Client: An arginine on one of the target's helices lies against a tyrosine of my nanobody. The target is a DUF2508 domain-containing protein from Clostridiaceae, possibly just one domain of it.

Target sequence: MNRYSVVQYLLRKGSKYTPKQKKLLKDIEMARQELERCRIYFDTVKDPHLVDYAIYMEEAAKAKYMYLLNEMKKNKIKLKYKNISKNLDNNRKLS

Starting nanobody: QVQLVESGGGLVQPGGSLRLSCAASGFTFGIYGMSWVRQAPGEGFEWVSSILMGDFVLDGDSAKGRFTTSRDDAKNTLYLQMSNLQPEDTGVYYCATLNLLRGTPDSASWGQGTQVTVSS

Computed backbone of the complex, before any changes:
């Protein structure tokens, strides 16, 4: 079984979004990944002179991510899913 | 390593209630979108709901009016409160991380699922 998220698989297979919606969804995911990188950096920074830098980077990344999530809400983007074939379901338990 | 463990399923009578939990570890839970999906016997997967950072909830058709999705970021736990359960709600319920990139799978995980059975 693939370790890919079922939700992510459903979203990728057959979802129909406009180009503007696709860009917004991509930007949201990229912002989430950047925020995660900033939080990891903050958790691992050893030099006290870089702690303030790490804090500001994380706050900026969080602000961008929250802004984009609000844009998704304003644009009333609904998540769209299609049925997954039974073949994927049968493979769910394979490593 | 990402792990998701669902619990709280069981056998209930029609009209009953259950609260499902999903314990998460191995990633920064509070910034990830999370979803509930379910699979009835012999059927494909059905999206139940998603919740994004800031408690921004998106409900699928089956959840509207009956199910409430929530999260506790301090406990790394996702919840699904189900009420007025009917036989068609029977299935295995899974939690999963949400990745919004189209056509490109990430390494996100899903749990083993928890069985919900609604029958007399």
């Amino acid at each position: 079984m693939n370790r890919y998220s079922v939700v992510q698989y459903l979203l990728r297979k057959g979802s129909k979004y406009t180009p503007k919606q696709k860009k917004l969804l991509k930007d949201i995911e990229m912002a989430r990944q950047e925020l995660e990188r900033c939080r990891i950096y903050f958790d691992t920074v050893k030099d006290p002179h870089l702690v303030d830098y790490a804090i500001y980077m994380e706050e900026a990344a969080k602000a961008k991510y929250m802004y984009l999530l609000n844009e998704m809400k304003k644009n009333k983007i609904k998540l769209k899913y299609k049925n997954i074939s039974k073949n994927l379901d049968n493979n769910r338990k394979l490593s | 390593q990402v792990q998701l463990v669902e619990s709280g399923g069981g056998l209930v009578q029609p009209g009953g209630s259950l609260r499902l939990s999903c314990a998460a570890s191995g990633f920064t839970f509070g910034i990830y979108g999370m979803s509930w999906v379910r699979q009835a016997p012999g059927e494909g997967f059905e999206w139940v709901s998603s919740i994004l950072m800031g408690d921004f909830v998106l409900d699928g058709d089956s959840a509207k009016g009956r199910f409430t999705t929530s999260r506790d970021d301090a406990k790394n736990t996702l919840y699904l409160q189900m009420s007025n359960l009917q036989p068609e709600d029977t299935g295995v319920y899974y939690c999963a991380t949400l990745n919004l990139l189209r056509g490109t799978p990430d390494s996100a995980s899903w749990g083993q699922g928890t069985q919900v059975t609604v029958s007399s």

Consultant: That is target Arg32 against binder Tyr32, numbering sequentially along each chain. Every structure and binding effect here is calculated, not measured. Each variant builds on the baseline, the best design so far, and all mutations are in the binder.

Client: In CDR3, Thr97 grazes target Ser5 and Gln8, Gly103 grazes Arg12, and Pro105 rests on Tyr4. Would binding suffer with T97G+G103K+P105N?

Consultant: Yes, predicted binding suffers badly, and no reliable pose emerges. Losing proline may loosen the loop, and lysine may repel target Arg12.

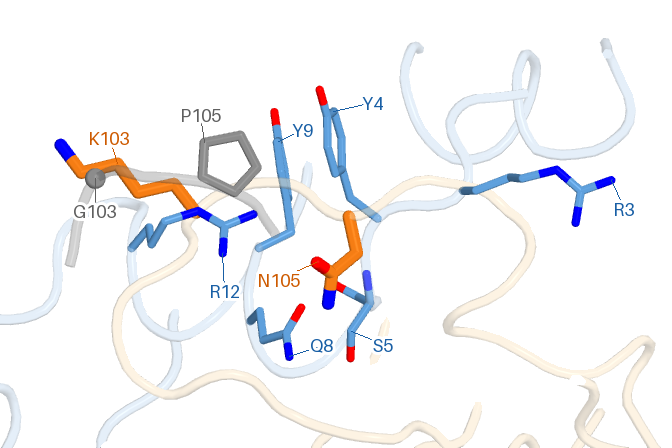
G103K+P105N on the earlier pose near target Tyr4 and Arg12, with old side chains gray, new ones orange and target residues blue. Dashes in these pictures mark polar contacts in a single prediction; the text goes by what most predictions agree on, which may be fewer bonds.

Client: Phe56 in CDR2 contacts target Met72 and Lys73. In CDR3, Leu100 contacts target Leu25 and Ile28, while Thr104 has no steady partner. Does binding survive F56W+L100F+T104G intact?

Consultant: Yes, and it is predicted to improve, making this the baseline. The pose shifts and Trp56 keeps both partners. Phe100 adds target Met72 and a backbone hydrogen bond to Glu29. Its ring plausibly fills that hydrophobic patch better, though the three mutations share the credit.

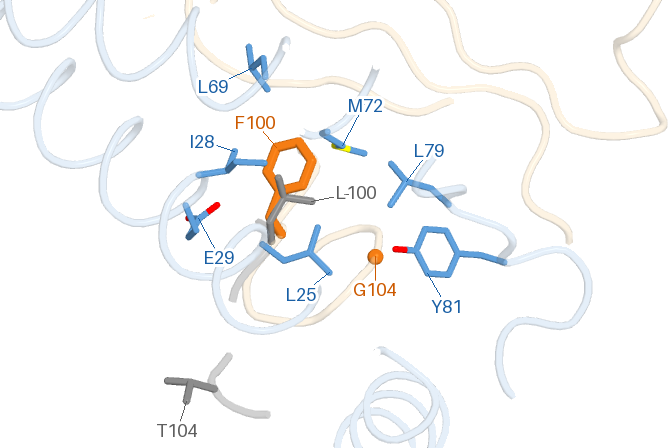
L100F+T104G with target Leu25, Ile28, Glu29 and Met72.

Client: Ile31 in CDR1 packs against target Arg32, Leu35 and Glu36, its backbone hydrogen-bonding to Tyr65. Binder Leu98 and Asn99 brush target Glu29. Keep, cut or indifferent on I31K+L98V+N99G?

Consultant: Cut; predicted binding is far worse, with no dependable pose. Lysine probably fits poorly between the target's leucine and arginine, and glycine may slacken CDR3.

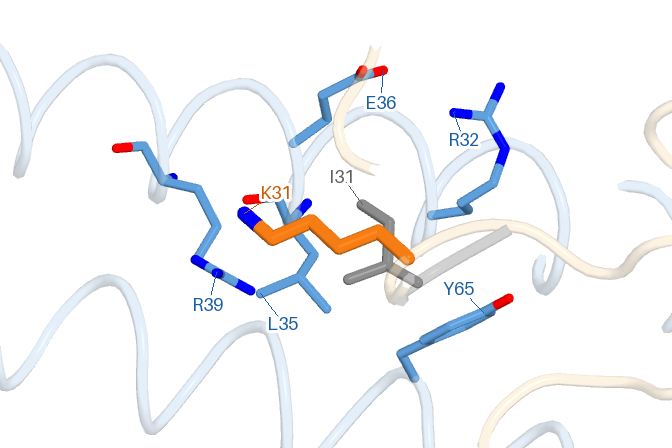
I31K on the earlier pose, near target Arg32, Leu35 and Glu36.

Client: Phe100 occupies the hydrophobic patch, and Leu101 lies against target Lys26 and Glu29. Which way does affinity move with F100K+L101E?

Consultant: Sharply downward in the prediction, with no settled pose. Burying lysine is likely costly, and the new glutamate could repel target Glu29.

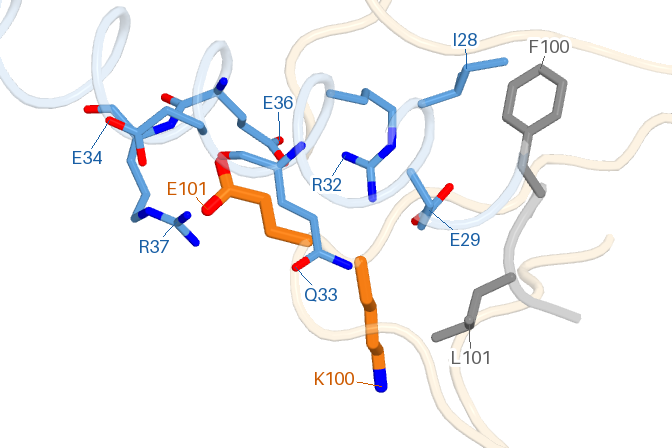
F100K+L101E on the earlier pose, near target Ile28, Glu29 and Arg32.

Client: Tyr32 packs against and hydrogen-bonds to target Arg32 and Glu36, and Pro105 now rests on Tyr81. Does Y32S+P105S show enhanced affinity over the baseline?

Consultant: No, predicted affinity is greatly diminished. The pose moves, Ser32 only grazes target Arg32, and Ser105 has no steady partner. Serine seems too short to replace either ring.

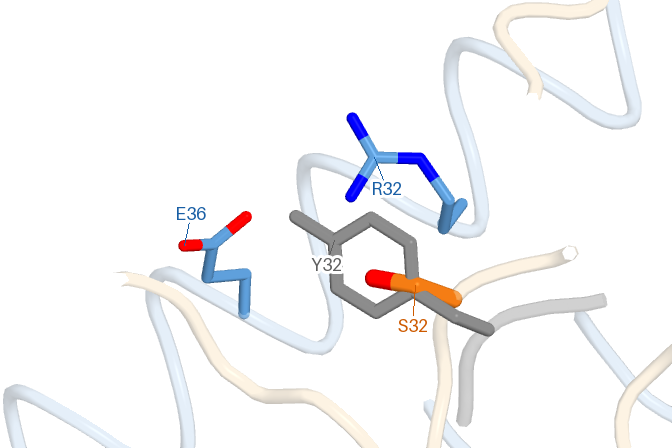
Y32S with target Arg32 and Glu36.

Client: Thr28 in CDR1 skims target Glu36 and Arg39; Asp106 in CDR3 has no steady contact. Does T28I+D106F retain less affinity than the baseline?

Consultant: No, it is predicted to hold more, and becomes the baseline. Binder Ile28 packs against both residues, probably using the carbon stretches of their charged side chains. Phe106 finds no steady partner, so any contribution is unexplained. In the shifted pose, binder Ser35 hydrogen-bonds to target Tyr81 and Pro105 reaches Tyr17.

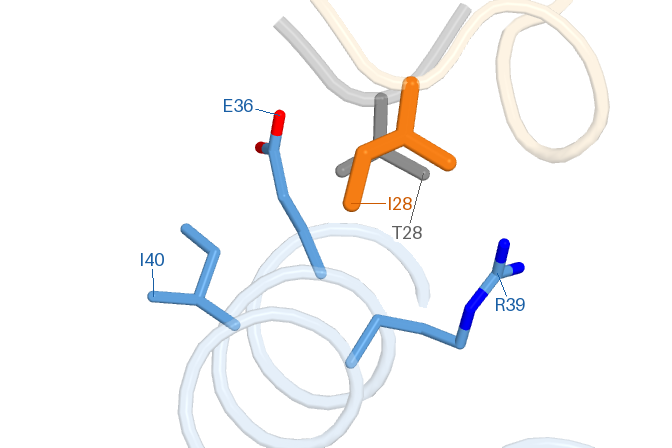
T28I with target Glu36, Arg39 and Ile40.

Client: Phe100 now also touches target Leu79, and Gly103 brushes Tyr17, Lys22 and Leu25. Would binding suffer with F100Y+G103D?

Consultant: Yes, heavily, by prediction. The pose shifts, Tyr100 trades target Met72 and Leu79 for packing on Glu29 and Leu69, and Asp103 has no steady partner. The hydroxyl may be unwelcome in the patch, or the loop may need its glycine.

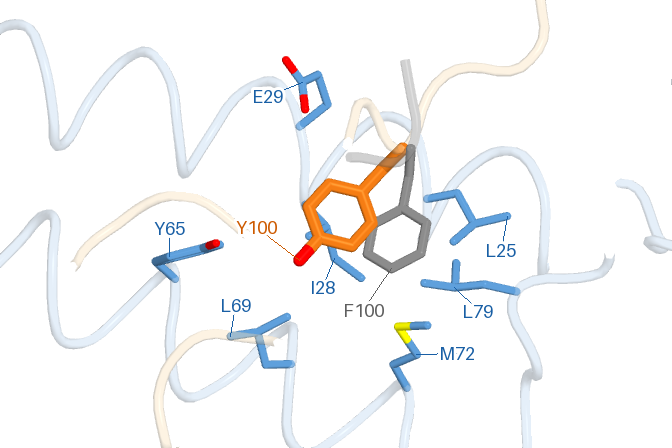
F100Y with target Leu25, Ile28, Leu69 and Met72.

Client: Binder Ile28 sits on target Glu36 and Arg39, and Gly103 is still near Lys22. Does binding survive I28M+G103S intact?

Consultant: No, it is predicted to weaken. Met28 adds target Ile40, but the pose shifts, Ser103 has no steady contact, and Pro105 leaves target Tyr17 and Tyr81. Replacing glycine may reshape CDR3, outweighing the longer reach.

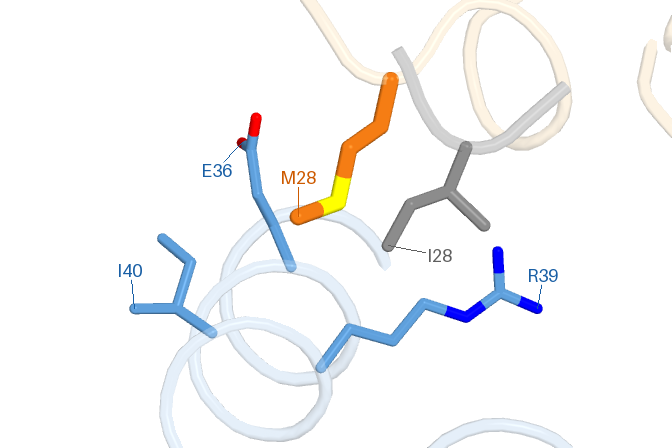
I28M with target Glu36, Arg39 and Ile40.

Client: Phe27 in CDR1 has no steady partner, Tyr32 hydrogen-bonds to target Arg32 and Glu36, and Arg102 in CDR3 sits near the like-charged target Arg12. Your call on F27I+Y32F+R102Y?

Consultant: Indifferent; predicted binding is flat and the baseline stays. Ile27 finds no partner either. Phe32 keeps the packing without the hydrogen bonds, while Tyr102 removes the like-charge pairing and contacts target Tyr4, Val7, Gln8 and Leu11. Gains and losses may cancel.

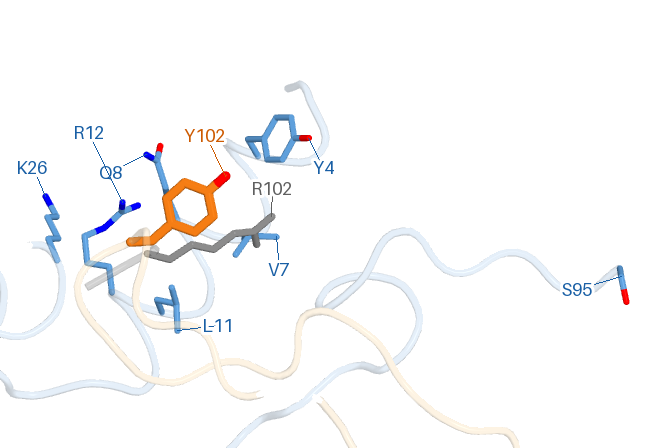
R102Y with target Tyr4, Val7, Gln8, Leu11 and Arg12.

Client: In CDR2, Leu52 touches target Met72, and Met53 touches Lys62, Tyr65 and Met66. Ser107 in CDR3 hydrogen-bonds to target Tyr81. Which way does affinity move with L52F+M53P+S107W?

Consultant: Upward, as modelled, so this becomes the baseline. The pose adjusts, with Phe52 on target Leu69, Pro53 on Tyr65, Met66 and Leu69, and Trp107 on Tyr81 and Ile84. Covering more nonpolar surface probably helps, and proline may stiffen CDR2.

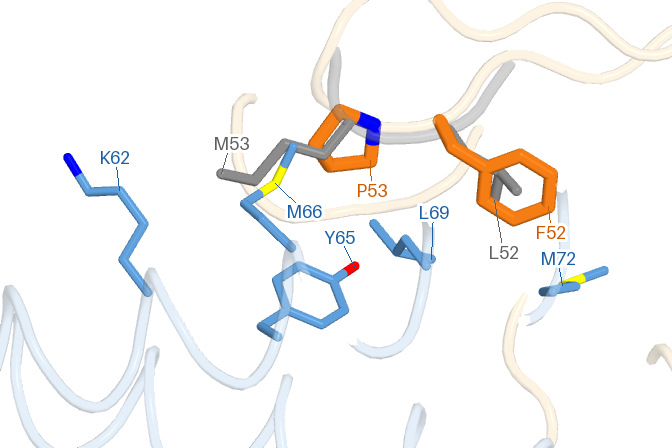
L52F+M53P with target Tyr65, Met66, Leu69 and Met72.

Client: Binder Ile28 contacts target Glu36 and Arg39, Trp107 covers Tyr81 and Ile84, and Ala108 skims Asn87 and Asn90. Does I28T+W107S+A108V show enhanced affinity?

Consultant: No, predicted affinity is diminished. The pose shifts, Thr28 only skims its partners, Ser107 brushes target Val7, and Val108 has no steady contact. Undoing two earlier mutations strips away packing, which suggests that at least one was useful.

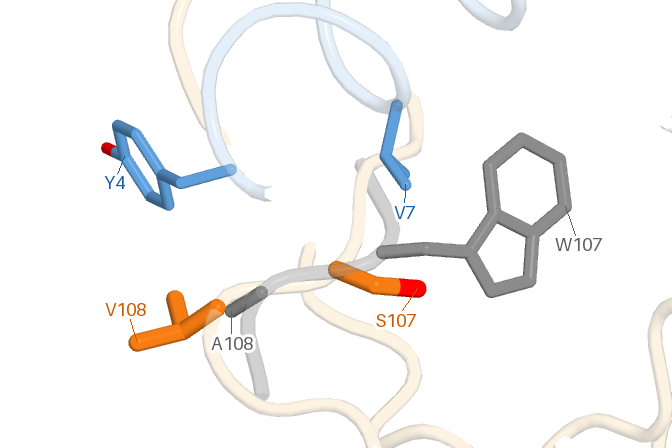
W107S+A108V, with the old binder laid onto the new pose, near target Tyr4 and Val7.

Client: Tyr32 holds target Arg32 and Glu36, Phe100 fills the patch, and Leu101 touches target Glu29. Does Y32H+F100P+L101I retain less affinity?

Consultant: Yes, far less is predicted, with no trustworthy pose. Two large aromatics shrink at once, and proline lacks the backbone NH that may bond to target Glu29.

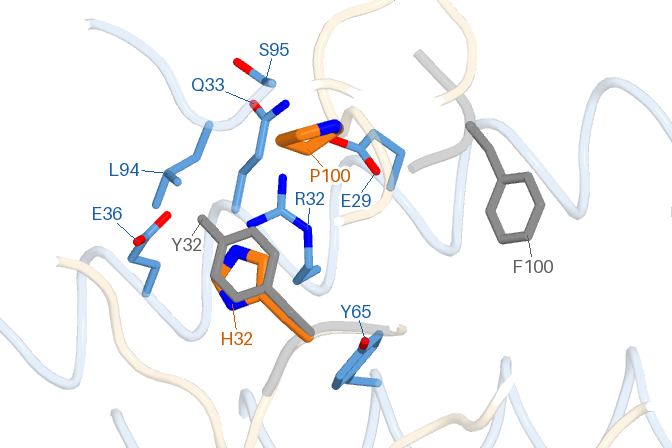
Y32H+F100P on the earlier pose, near target Glu29, Arg32 and Glu36.

Client: Tyr32 has those same partners, Ser50 in CDR2 grazes target Leu79, and Ser109 in CDR3 grazes Asn90. Would binding suffer with Y32F+S50I+S109D?

Consultant: Yes, severely, in the prediction. Phe32 keeps only packing on target Arg32, and Asp109 has no steady partner. Ile50 packs against target Leu79, but the pose shifts and binder Trp47 leaves Tyr81. Y32F was tolerated in other company, so crowding at position 50 or the new charge may contribute.

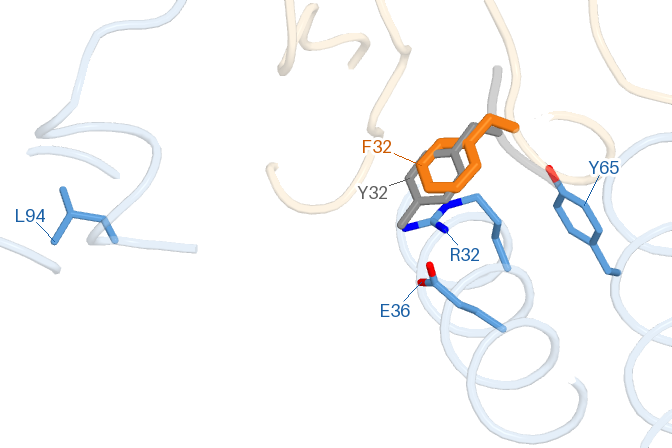
Y32F with target Arg32, Glu36 and Tyr65.

Client: Ser50 skims target Leu79, Pro53 lies on Tyr65, Met66 and Leu69, and Gly54 skims Met66. Does binding survive S50R+P53S+G54K intact?

Consultant: No, it is predicted to weaken drastically, with no reliable pose. Two long, charged side chains probably suit this nonpolar surface poorly, and serine offers less packing than proline.

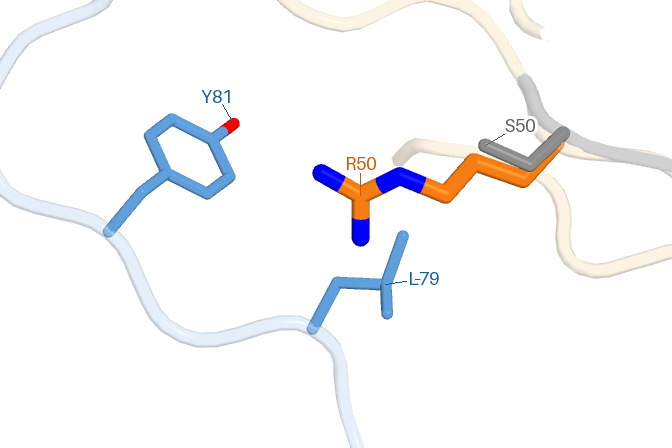
S50R on the earlier pose, near target Leu79 and Tyr81.

Client: Tyr32 rests on target Arg32 and Glu36, and Phe100 on Leu25, Ile28, Met72 and Leu79. Keep, cut or indifferent on Y32V+F100H?

Consultant: Cut; modelled binding is much worse. In a shifted pose, Val32 only grazes target Arg32. His100 keeps the backbone bond to target Glu29 but packs against Leu25 alone. Valine seems too short, and histidine too polar.

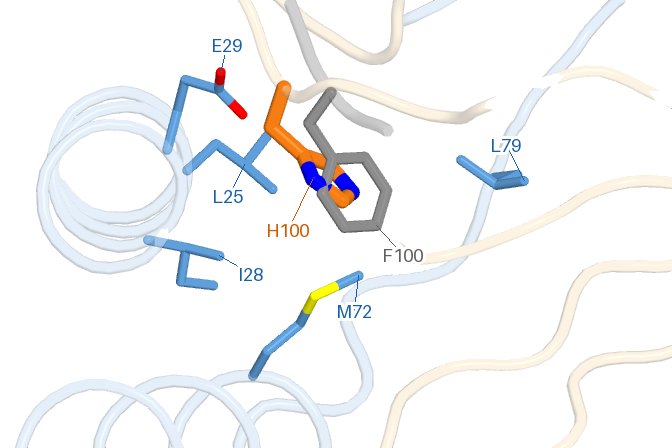
F100H with target Leu25, Ile28, Glu29, Met72 and Leu79.

Client: Tyr32 bonds to target Arg32 and Glu36, Gly54 brushes Met66, and Leu98 brushes Leu79. Which way does affinity move with Y32W+G54R+L98R?

Consultant: Steeply downward, as computed, without a dependable pose. Tryptophan may be too bulky, and both arginines would sit beside hydrophobic target residues.

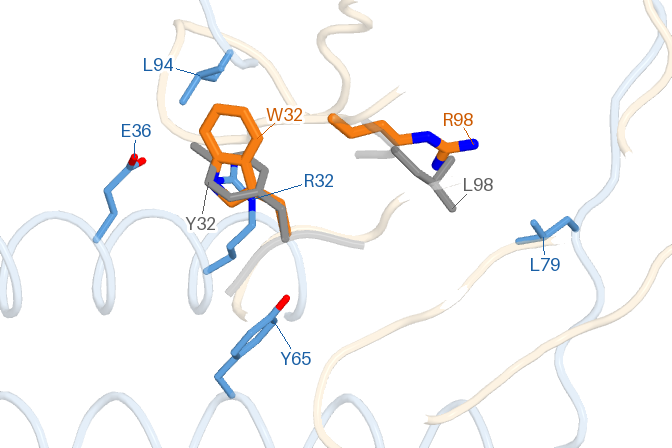
Y32W+L98R on the earlier pose, near target Arg32, Glu36 and Leu79.

Client: Ser50 is beside target Leu79, Pro53 covers Tyr65, Met66 and Leu69, and Phe100 spans the patch. Does S50W+P53Y+F100M show enhanced affinity?

Consultant: No, predicted affinity is greatly diminished. Trp50 contacts target Leu79 and Tyr81, and Tyr53 keeps proline's partners, but Met100 holds only Leu25 and Met72. The pose shifts and binder Phe45 loses target Ile84 and Lys86. The extra bulk may pry the interface apart.

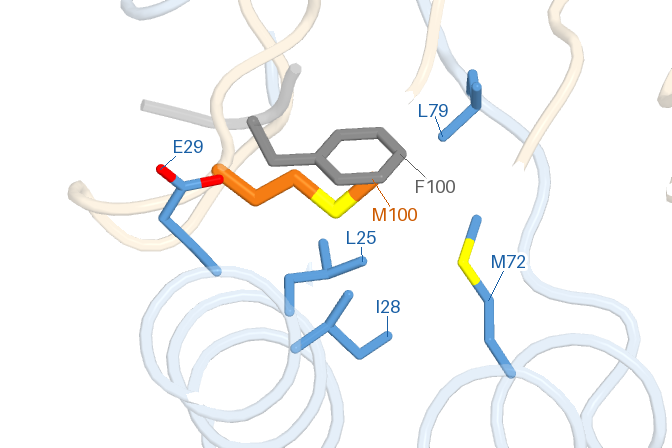
F100M with target Leu25, Ile28, Met72 and Leu79.

Client: Trp56 contacts target Met72 and Lys73, and Gly103 brushes Tyr17, Lys22 and Leu25. Does W56Y+G103D retain less affinity?

Consultant: Yes, it is predicted to retain less. Asp103 forms a salt bridge with target Lys22 and touches Arg12, but Tyr56 loses Met72 and Pro53 loses Met66. An exposed salt bridge may not repay the lost hydrophobic packing.

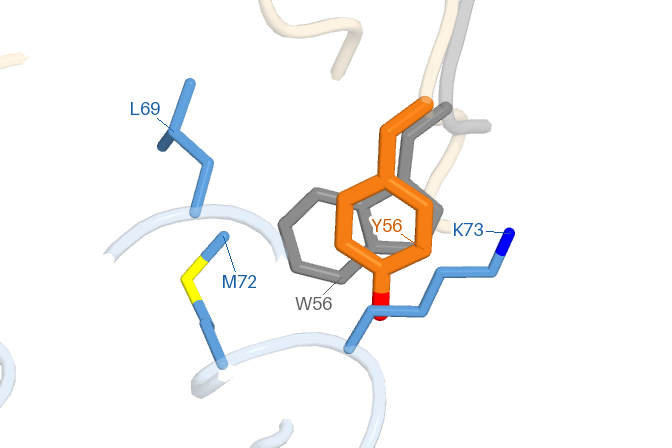
W56Y with target Leu69, Met72 and Lys73.

Client: Ile31 nestles against target Arg32, Leu35 and Glu36, Phe52 touches Leu69, and Ser109 grazes Asn90. Would binding suffer with I31F+F52K+S109V?

Consultant: Yes, predicted binding suffers greatly, and no pose is reliable. Phenylalanine may overfill the space at 31, while lysine puts a charge against target Leu69.

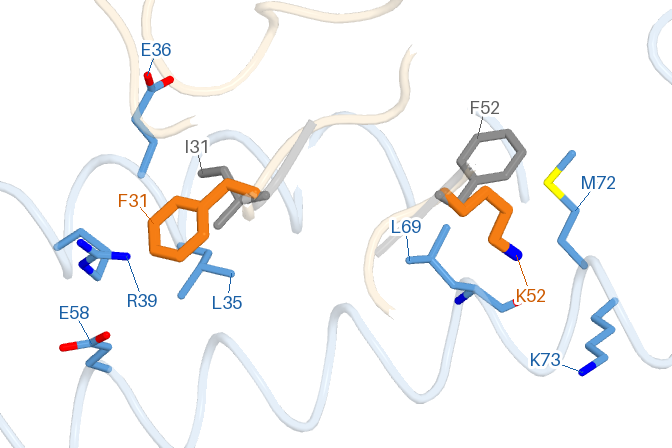
I31F+F52K on the earlier pose, near target Leu35, Glu36 and Leu69.

Client: Which design is best overall?

Consultant: The one carrying T28I+L52F+M53P+F56W+L100F+T104G+D106F+S107W. It is predicted to bind far better than the start, with a confidently modelled interface.

Final nanobody: QVQLVESGGGLVQPGGSLRLSCAASGFIFGIYGMSWVRQAPGEGFEWVSSIFPGDWVLDGDSAKGRFTTSRDDAKNTLYLQMSNLQPEDTGVYYCATLNFLRGGPFWASWGQGTQVTVSS

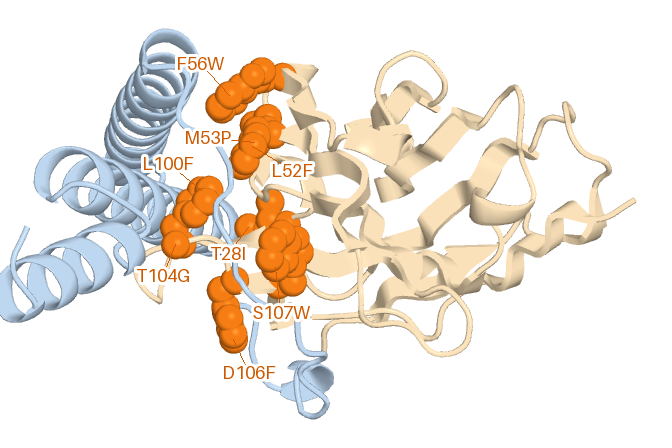
The final complex, target pale blue and binder pale orange, with side chains that differ from the start as orange spheres.

Client: What does this target want from a binder?

Consultant: The predictions favor broad nonpolar packing, though mutations always came in groups, so individual preferences are inferences. In CDR1, they favor isoleucine at 28 and 31 and tyrosine at 32, covering target Arg32, Leu35, Glu36 and Arg39. In CDR2, Phe52, Pro53 and Trp56 suit the target helix from Tyr65 to Lys73. In CDR3, Phe100 fits target Leu25, Ile28, Met72 and Leu79, with its backbone bonded to Glu29. Binder Pro105 and Trp107 join framework Val37, Phe45, Trp47 and Trp110 along the target loop from Leu79 to Lys86.

The predictions also favor keeping binder positions 50 and 54 small and 103 a glycine. They argue against charges beside hydrophobic target residues, small side chains at 32, polar ones at 100, and new contacts that come at the cost of existing packing.